# Reviewing a minibinder for a lotus leucine-rich repeat protein

The binder covers a short strand and its flanking loops near the N-terminus of the target, a disease resistance R13L4/SHOC-2-like LRR domain-containing protein from Nelumbo nucifera.

Target sequence: MPKLVGLPEELADLNSLQELQIQQCPNLSSLPEGMQCLTELQTLQIADCPELHSLEGIRGMNRLTKLSTLCIEYCTGLHSLEGIGGLISLENLEVNHVPMLVGLPEELGCLKSLRQLLIWWCPNVSSLPDGMQHLTELQNLQIMQCPQLEERCSINTGEDWAKISHVPDIHIWLCY

Starting design, 64 residues: RNFFRRIAEATGIRPPIFLRFPDGPALLLVDPDGREYALDLDTGESTNGMPEDAVAEAIRIFRQ

Predicted complex (target, then binder):
Amino acid sequence: MPKLVGLPEELADLNSLQELQIQQCPNLSSLPEGMQCLTELQTLQIADCPELHSLEGIRGMNRLTKLSTLCIEYCTGLHSLEGIGGLISLENLEVNHVPMLVGLPEELGCLKSLRQLLIWWCPNVSSLPDGMQHLTELQNLQIMQCPQLEERCSINTGEDWAKISHVPDIHIWLCY
Amino acid sequence: RNFFRRIAEATGIRPPIFLRFPDGPALLLVDPDGREYALDLDTGESTNGMPEDAVAEAIRIFRQ
């Protein structure tokens, strides 16, 4: 029980934390500064946090070298993933139901350990960054219900196809 | 996925934060009056006088 003393001001005291899931926090507008102290963190999930408009606090998390999984879901006010390129150990990235997201940052190409990228229900994302060509460890790319990306990533003809043609397992489709 | 919702519906106490440590998982919870609780999901120990039936329901749902 002593390890569970208050949040968010006391996140820095949870040095052994391996997984953090934050869900339905209507007043969360930024990631707390204390998160940079969570050096054992492996998984971060943020869901249903409508006042989170950017990942500004994520820039302080570039020292989280064990963070391998990031999942952002139903964050309806989130406009940008800028700063995410500092999470160099990230292996799995899921962005799901983020309707105001308009693009993926070029720094995405810095995620050299990325093995899985899932972009689901992000209809305003208009293109993939050129840096996608540098994700040589990427094994699985799923793009679902992202109509602009579906068009841009058409096999052999889409303007973004060359950026992802090296990925062994690509699944891009629209649900009817 | 529905773990958070199922606990909130069963206990009346919303668990917005799940934590996993090497020695086990825990929840941070808030009731409608704003009272905060911490619950160790392995031992059933809790803080701030969390109702015993709410503790039992949260653990039951977690172990499913």
């Amino acid at each position: 029980m002593p390890k569970l003393v208050g949040l968010p001001e006391e996140l820095a005291d949870l040095n052994s934390l391996q997984e953090l899931q934050i869900q339905q926090c209507p007043n969360l507008s930024s990631l707390p500064e204390g998160m940079q102290c969570l050096t054992e963190l492996q998984t971060l999930q943020i869901a249903d946090c409508p006042e989170l408009h950017s990942l500004e606090g994520i820039r302080g998390m570039n020292r989280l070298t064990k963070l391998s999984t990031l999942c952002i879901e139903y964050c309806t006010g989130l406009h940008s993933l800028e700063g995410i390129g500092g999470l160099i150990s990230l292996e799995n990235l899921e962005v799901n139901h983020v309707p105001m997201l308009v693009g993926l940052p070029e720094e995405l190409g810095c995620l050299k350990s990325l093995r899985q990228l899932l972009i689901w229900w992000c209809p305003n994302v208009s293109s993939l960054p050129d840096g996608m060509q540098h994700l040589t460890e990427l094994q699985n790319l799923q793009i679902m219900q992202c109509p602009q990306l579906e068009e841009r990533c058409s096999i052999n003809t889409g303007e973004d196809w060359a950026k992802i043609s090296h990925v062994p397992d690509i699944h891009i489709w629209l649900c009817y | 996925r529905n773990f958070f919702r199922r606990i909130a519906e069963a206990t009346g106490i919303r668990p917005p934060i799940f934590l996993r440590f090497p020695d086990g998982p825990a929840l941070l919870l808030v009731d409608p009056d704003g009272r905060e609780y911490a619950l160790d999901l392995d031992t059933g120990e809790s803080t701030n006088g969390m109702p015993e039936d709410a503790v039992a329901e949260a653990i039951r749902i977690f172990r499913q």

The target strand runs from Gln18 to Gln23, with Leu14 and Leu17 in the preceding loop. The binder's first strand pairs with it through backbone hydrogen bonds. Each variant is built on the best design so far, the incumbent, and judged against it. All structures and binding effects here are computed estimates that only experiments could confirm.

## A58T

Ala58, in the binder's second helix, has no steady target contact. The substitution is predicted to be strongly favorable, and the variant becomes the incumbent. Thr58 makes no steady contact either, but the binder shifts on the target, suggesting an indirect effect through its own packing.

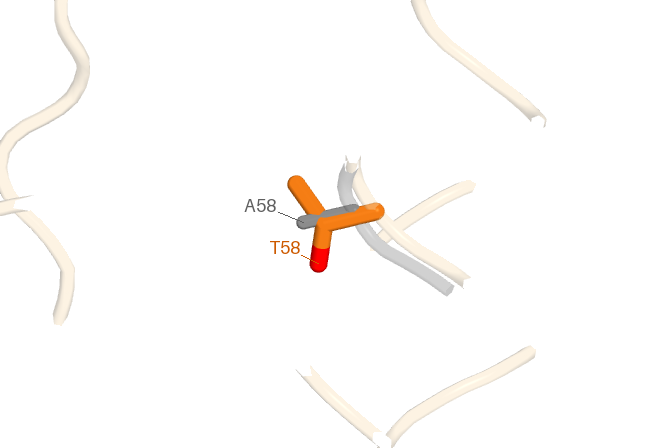
A58T, with the old side chain gray and the new one orange; target residues, blue in these close-ups, are too distant to appear. Throughout, dashed lines are the polar contacts of just the one model drawn; the discussion ignores those that don't recur across predictions.

## V30M and E36Q

Binder Val30, in the second strand, lacks steady contact, while Glu36, in the third, rests against target Lys3. The variant is expected to bind much less avidly than the incumbent. Met30 gains no contact, and Gln36 only grazes Lys3. Lost charge attraction or crowding by methionine could be responsible.

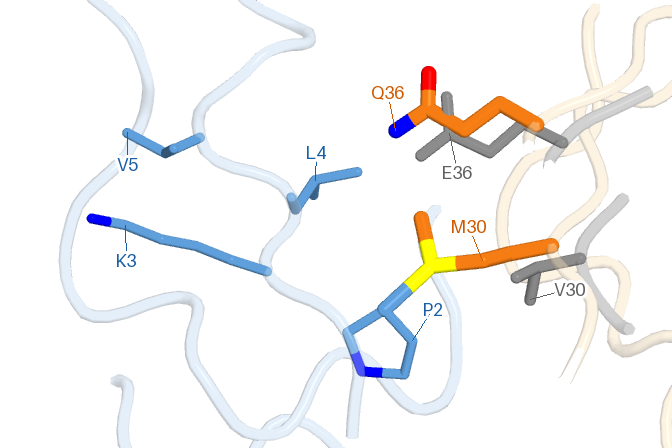
V30M and E36Q, with target Pro2, Lys3, Leu4 and Val5.

## G49D

Gly49 lies in a binder loop with no lasting hold on the target. The variant's predicted affinity is far lower than the incumbent's. It has no reliable placement, which the contacts do not explain. The loop may need a backbone conformation that glycine adopts more easily.

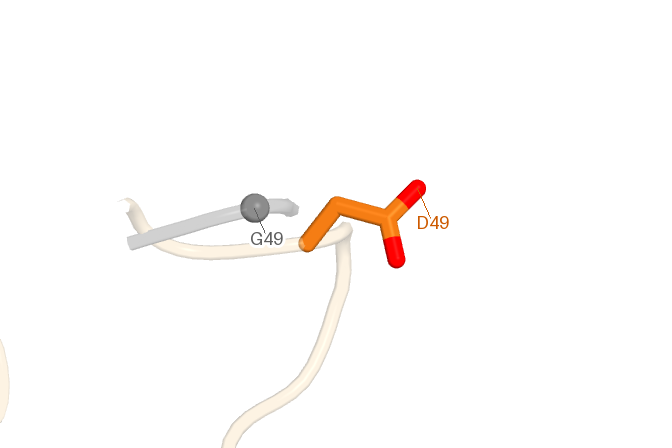
G49D, with no target residue near enough to draw.

## F21Y

Phe21, on the binder's first strand, packs against target Leu14 and Leu17. With F21Y, modelled binding weakens sharply. No convincing complex emerges. Tyrosine adds only a hydroxyl, which may be costly to bury against these leucines without a hydrogen-bond partner.

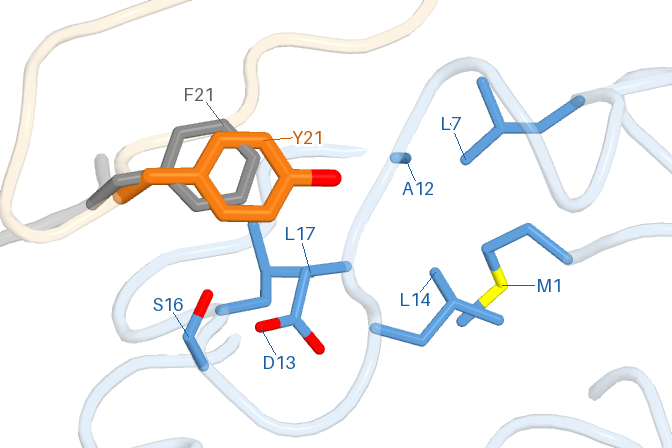
F21Y, with target residues including Leu14, Ser16 and Leu17.

## L28K

Leu28, in the binder's second strand, leans on target Leu4. Following L28K, the complex is predicted to be much less stable. The binder's position becomes uncertain, plausibly because a charged side chain replaces one side of a hydrophobic contact.

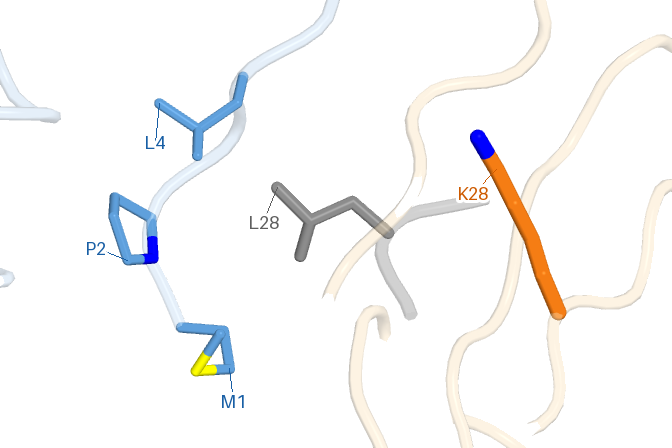
L28K overlaid on the earlier pose, with target Met1, Pro2 and Leu4.

## P22R

Binder Pro22 follows the first strand and sits against target Ser16 and Gln18. By the model's reckoning, the variant is a far weaker binder than the incumbent. It finds no dependable pose. Proline's compact ring probably both fits here and holds the loop in shape.

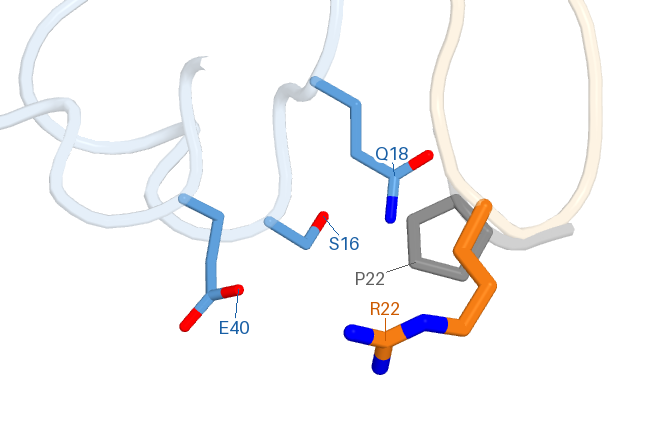
P22R, with target Ser16, Gln18 and Glu40.

## P22E and E36S

These substitutions replace the binder's proline beside target Ser16 and Gln18 and its glutamate beside Lys3. The pair is computed to be strongly unfavorable. No clear binding arrangement remains. With both charges now tried at position 22, losing proline looks like a common cause, although E36S may contribute.

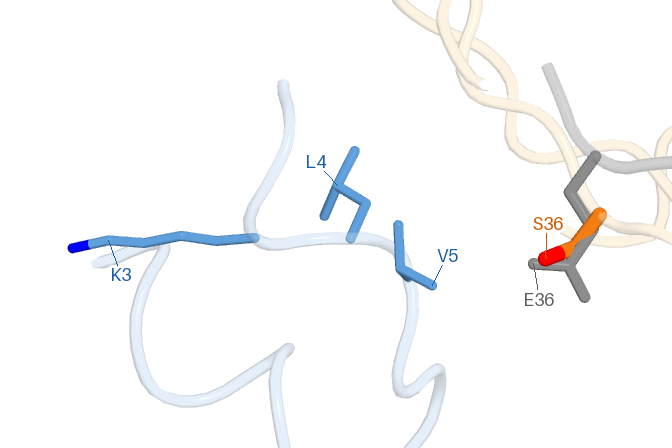
E36S, with target Lys3, Leu4 and Val5.

## R1S and D42N

Binder loop residues Arg1 and Asp42 have no steady contact with the target. The variant is predicted to bind more avidly than the incumbent, and takes its place. Ser1 and Asn42 form no lasting contacts either, so the interface offers no direct explanation, and neither can take sole credit.

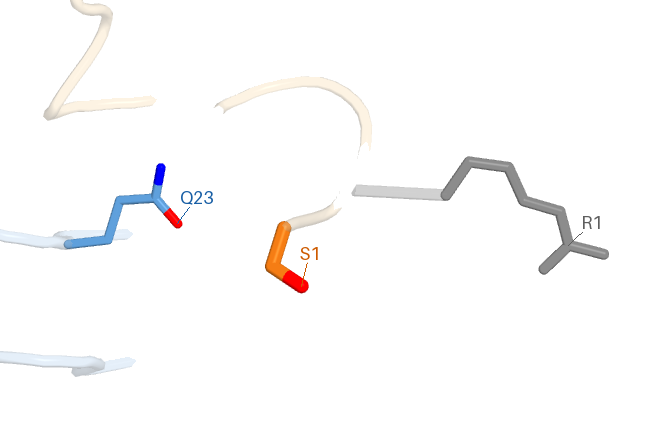
R1S, with the old binder overlaid on the new pose and target Gln23 drawn.

## R20V and L28A

Binder Arg20 pairs its backbone with target Gln18 and Glu19, also hydrogen-bonding to the former and forming a salt bridge with the latter. Leu28 lies against target Leu4. Affinity, as modelled, falls far below the incumbent's.

Val20 keeps the backbone pairing and packing on Glu19, but loses the salt bridge and the additional bond to Gln18. Ala28 merely brushes target Leu7. Binder Leu19 gains contact with target Leu7 and Leu20, while binder Phe18 stops packing on Glu19. Strand pairing apparently cannot make up for the lost side-chain interactions.

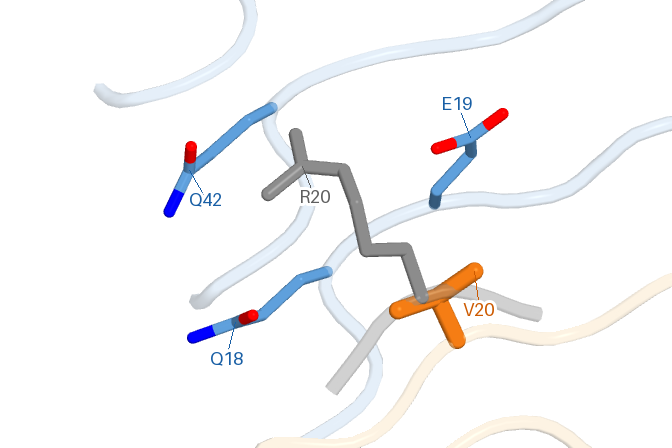
R20V, with target Gln18, Glu19 and Gln42.

## R14S and P15E

In the loop before the binder's first strand, Arg14 hydrogen-bonds to the backbone of target Gln24, and Pro15 lightly touches Gln23. With these substitutions, predicted binding weakens greatly. The variant cannot be placed with confidence. Serine probably lacks arginine's reach, and removing proline may loosen the loop.

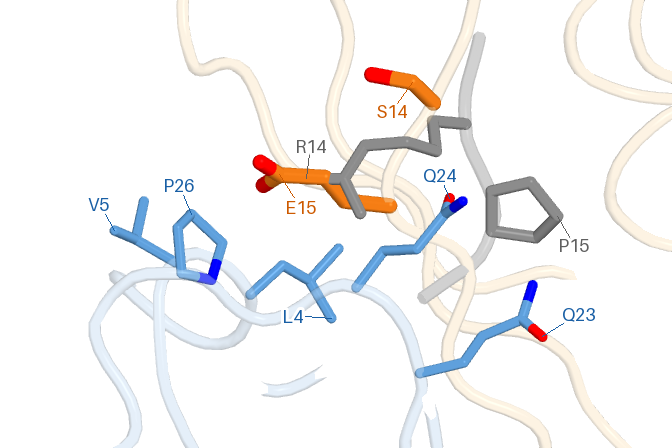
R14S and P15E overlaid on the earlier pose, with target residues including Gln23, Gln24 and Pro26.

## S1T and R14E

Binder Ser1 has no steady contact, and Arg14 bonds to the target's Gln24 backbone. Following these substitutions, the modelled complex is less stable. Thr1 skims Gln23, while Glu14 lies against target Met1 and loses the hydrogen bond. Both replacements of Arg14 fit the need for a long hydrogen-bond donor, though neither is tested alone.

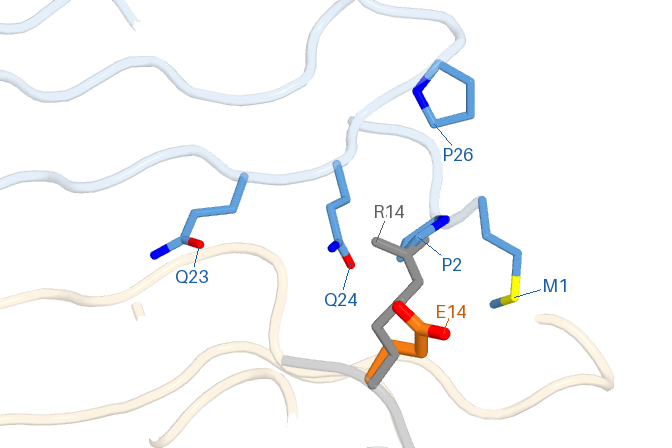
R14E, with target residues including Met1, Gln23 and Gln24.

## R20D and E36Y

Binder Arg20 engages target Gln18 and Glu19. In this incumbent, Glu36 packs against target Lys3 and Leu4 and hydrogen-bonds to their backbone. The model rates the variant a much weaker binder. It yields no trustworthy pose. Aspartate would exchange the salt bridge for repulsion from Glu19, and tyrosine is unlikely to reproduce glutamate's bonds.

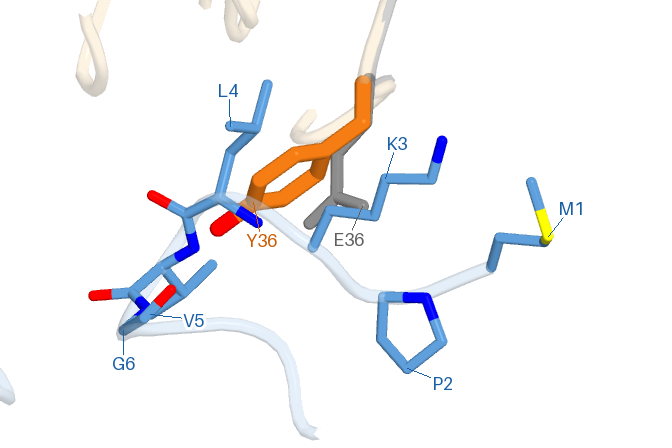
E36Y overlaid on the earlier pose, with target residues including Lys3 and Leu4.

## F4A and P25E

Phe4, in the binder's first helix, packs on target Gln23, while Pro25, in the second strand, has no steady contact. The predicted effect is favorable, making this variant the incumbent. Ala4 still meets Gln23, so the contact evidently needs no aromatic ring. Glu25 gains no steady partner, leaving the source of the improvement unclear.

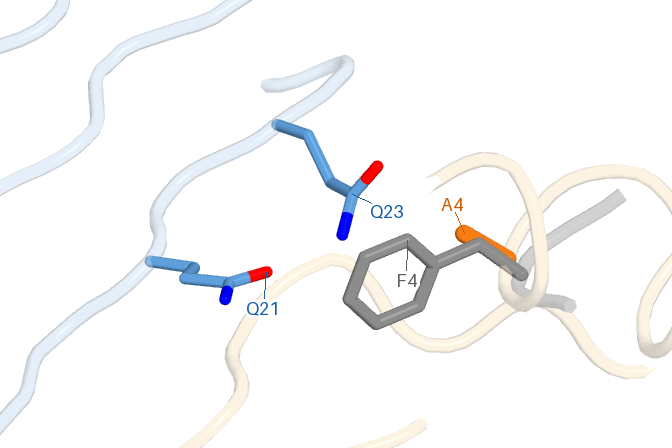
F4A, with target Gln21 and Gln23.

## L19V

Leu19, on the binder's first strand, nestles against target Leu14 and Leu17. The variant is expected to bind far less avidly than the incumbent. No well-defined complex results. Valine is hydrophobic and suits strands, but is probably too short to fill this space.

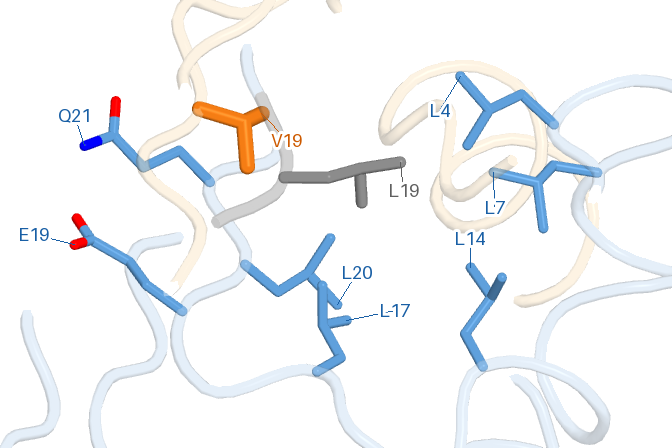
L19V overlaid on the earlier pose, with target residues including Leu14, Leu17 and Leu20.

## R20N and A38E

Binder Arg20 holds target Gln18 and Glu19, whereas Ala38, in the third strand, has no steady contact in this incumbent. The variant's computed affinity is much lower. Its placement is unresolved. Like valine and aspartate, asparagine cannot form a salt bridge with Glu19, though Glu38 could also do harm.

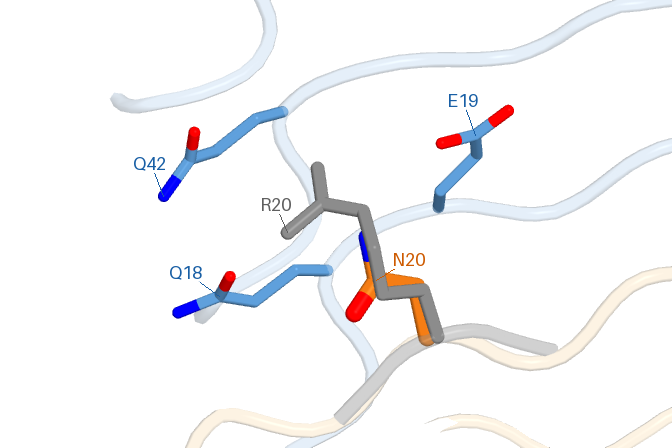
R20N, with target Gln18, Glu19 and Gln42.

## A4F and P16E

Binder Ala4 touches target Gln23, and loop residue Pro16 makes a backbone hydrogen bond with it. With this pair, predicted binding holds about steady, and the incumbent stays. Phe4 packs on Gln23, while Glu16 preserves the backbone bond and adds contact with target Cys25. Both positions seem tolerant, unless opposing effects cancel.

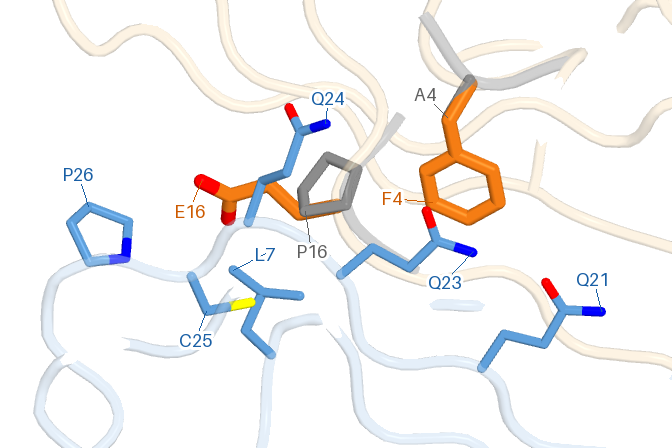
A4F and P16E, with target residues including Gln21, Gln23 and Cys25.

## F18A and P22F

Phe18, on the binder's first strand, lies across target Glu19 and Gln21 and pairs its backbone with Gln21. Pro22 sits against Ser16 and Gln18. The variant's complex is predicted to be far less stable. The binder adopts a different pose, with Ala18 scarcely reaching Leu17 and Glu19, and Phe22 against Gln23. Losing the broad ring, the proline or both probably unseats the paired strand.

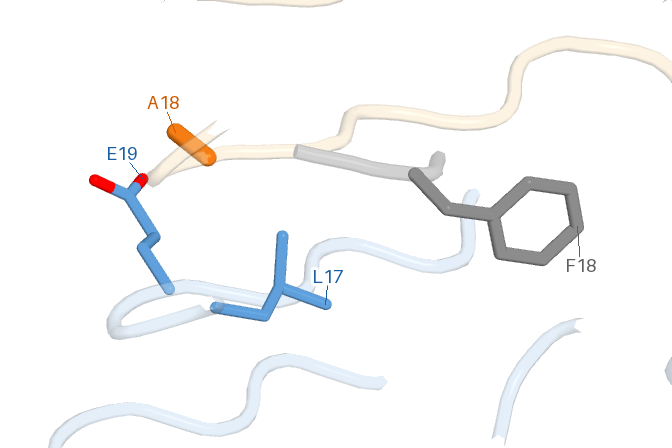
F18A, with the old binder overlaid on the new pose and target Leu17 and Glu19 drawn.

## The resulting design

The best design carries R1S, F4A, P25E, D42N and A58T. Its interface is modelled with confidence, and it is predicted to bind far better than the starting design.

Final sequence: SNFARRIAEATGIRPPIFLRFPDGEALLLVDPDGREYALDLNTGESTNGMPEDAVAETIRIFRQ

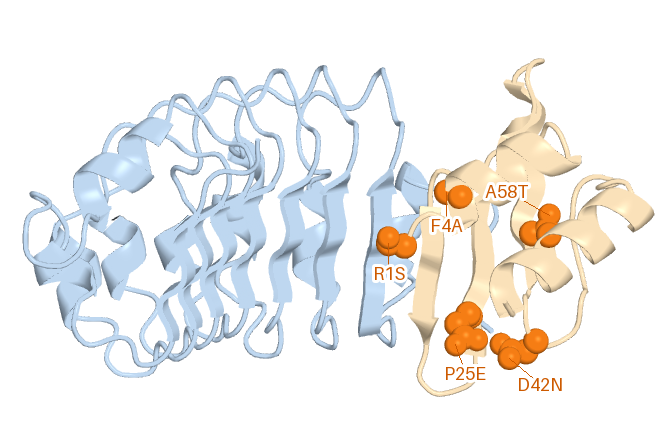
The final complex, with the target pale blue, the binder pale orange and side chains that differ from the start as orange spheres.

## What the target wants

The predictions favor a binder strand paired with the target from Gln18 to Gln23, through the backbone of binder positions 16, 18 and 20. Binder Leu19 and Phe21 supply hydrophobic side chains for target Leu14 and Leu17, where even shortening the leucine or adding a hydroxyl to the ring is computed to be costly. Proline is preferred at 22, beside target Ser16 and Gln18.

On evidence from paired substitutions, the predictions also favor a long, positive side chain at binder position 20 for target Glu19, a broad ring at 18 over Glu19 and Gln21, and arginine at 14 to reach the Gln24 backbone. Replacing binder Leu28, Glu36 or Gly49 looks risky, although none is among the final design's main contacts.

Binder positions 4 and 16 appear more forgiving. The predicted gains all come from outside the pairing strand, mostly at positions without steady target contact, which favors preserving that strand and varying the scaffold around it.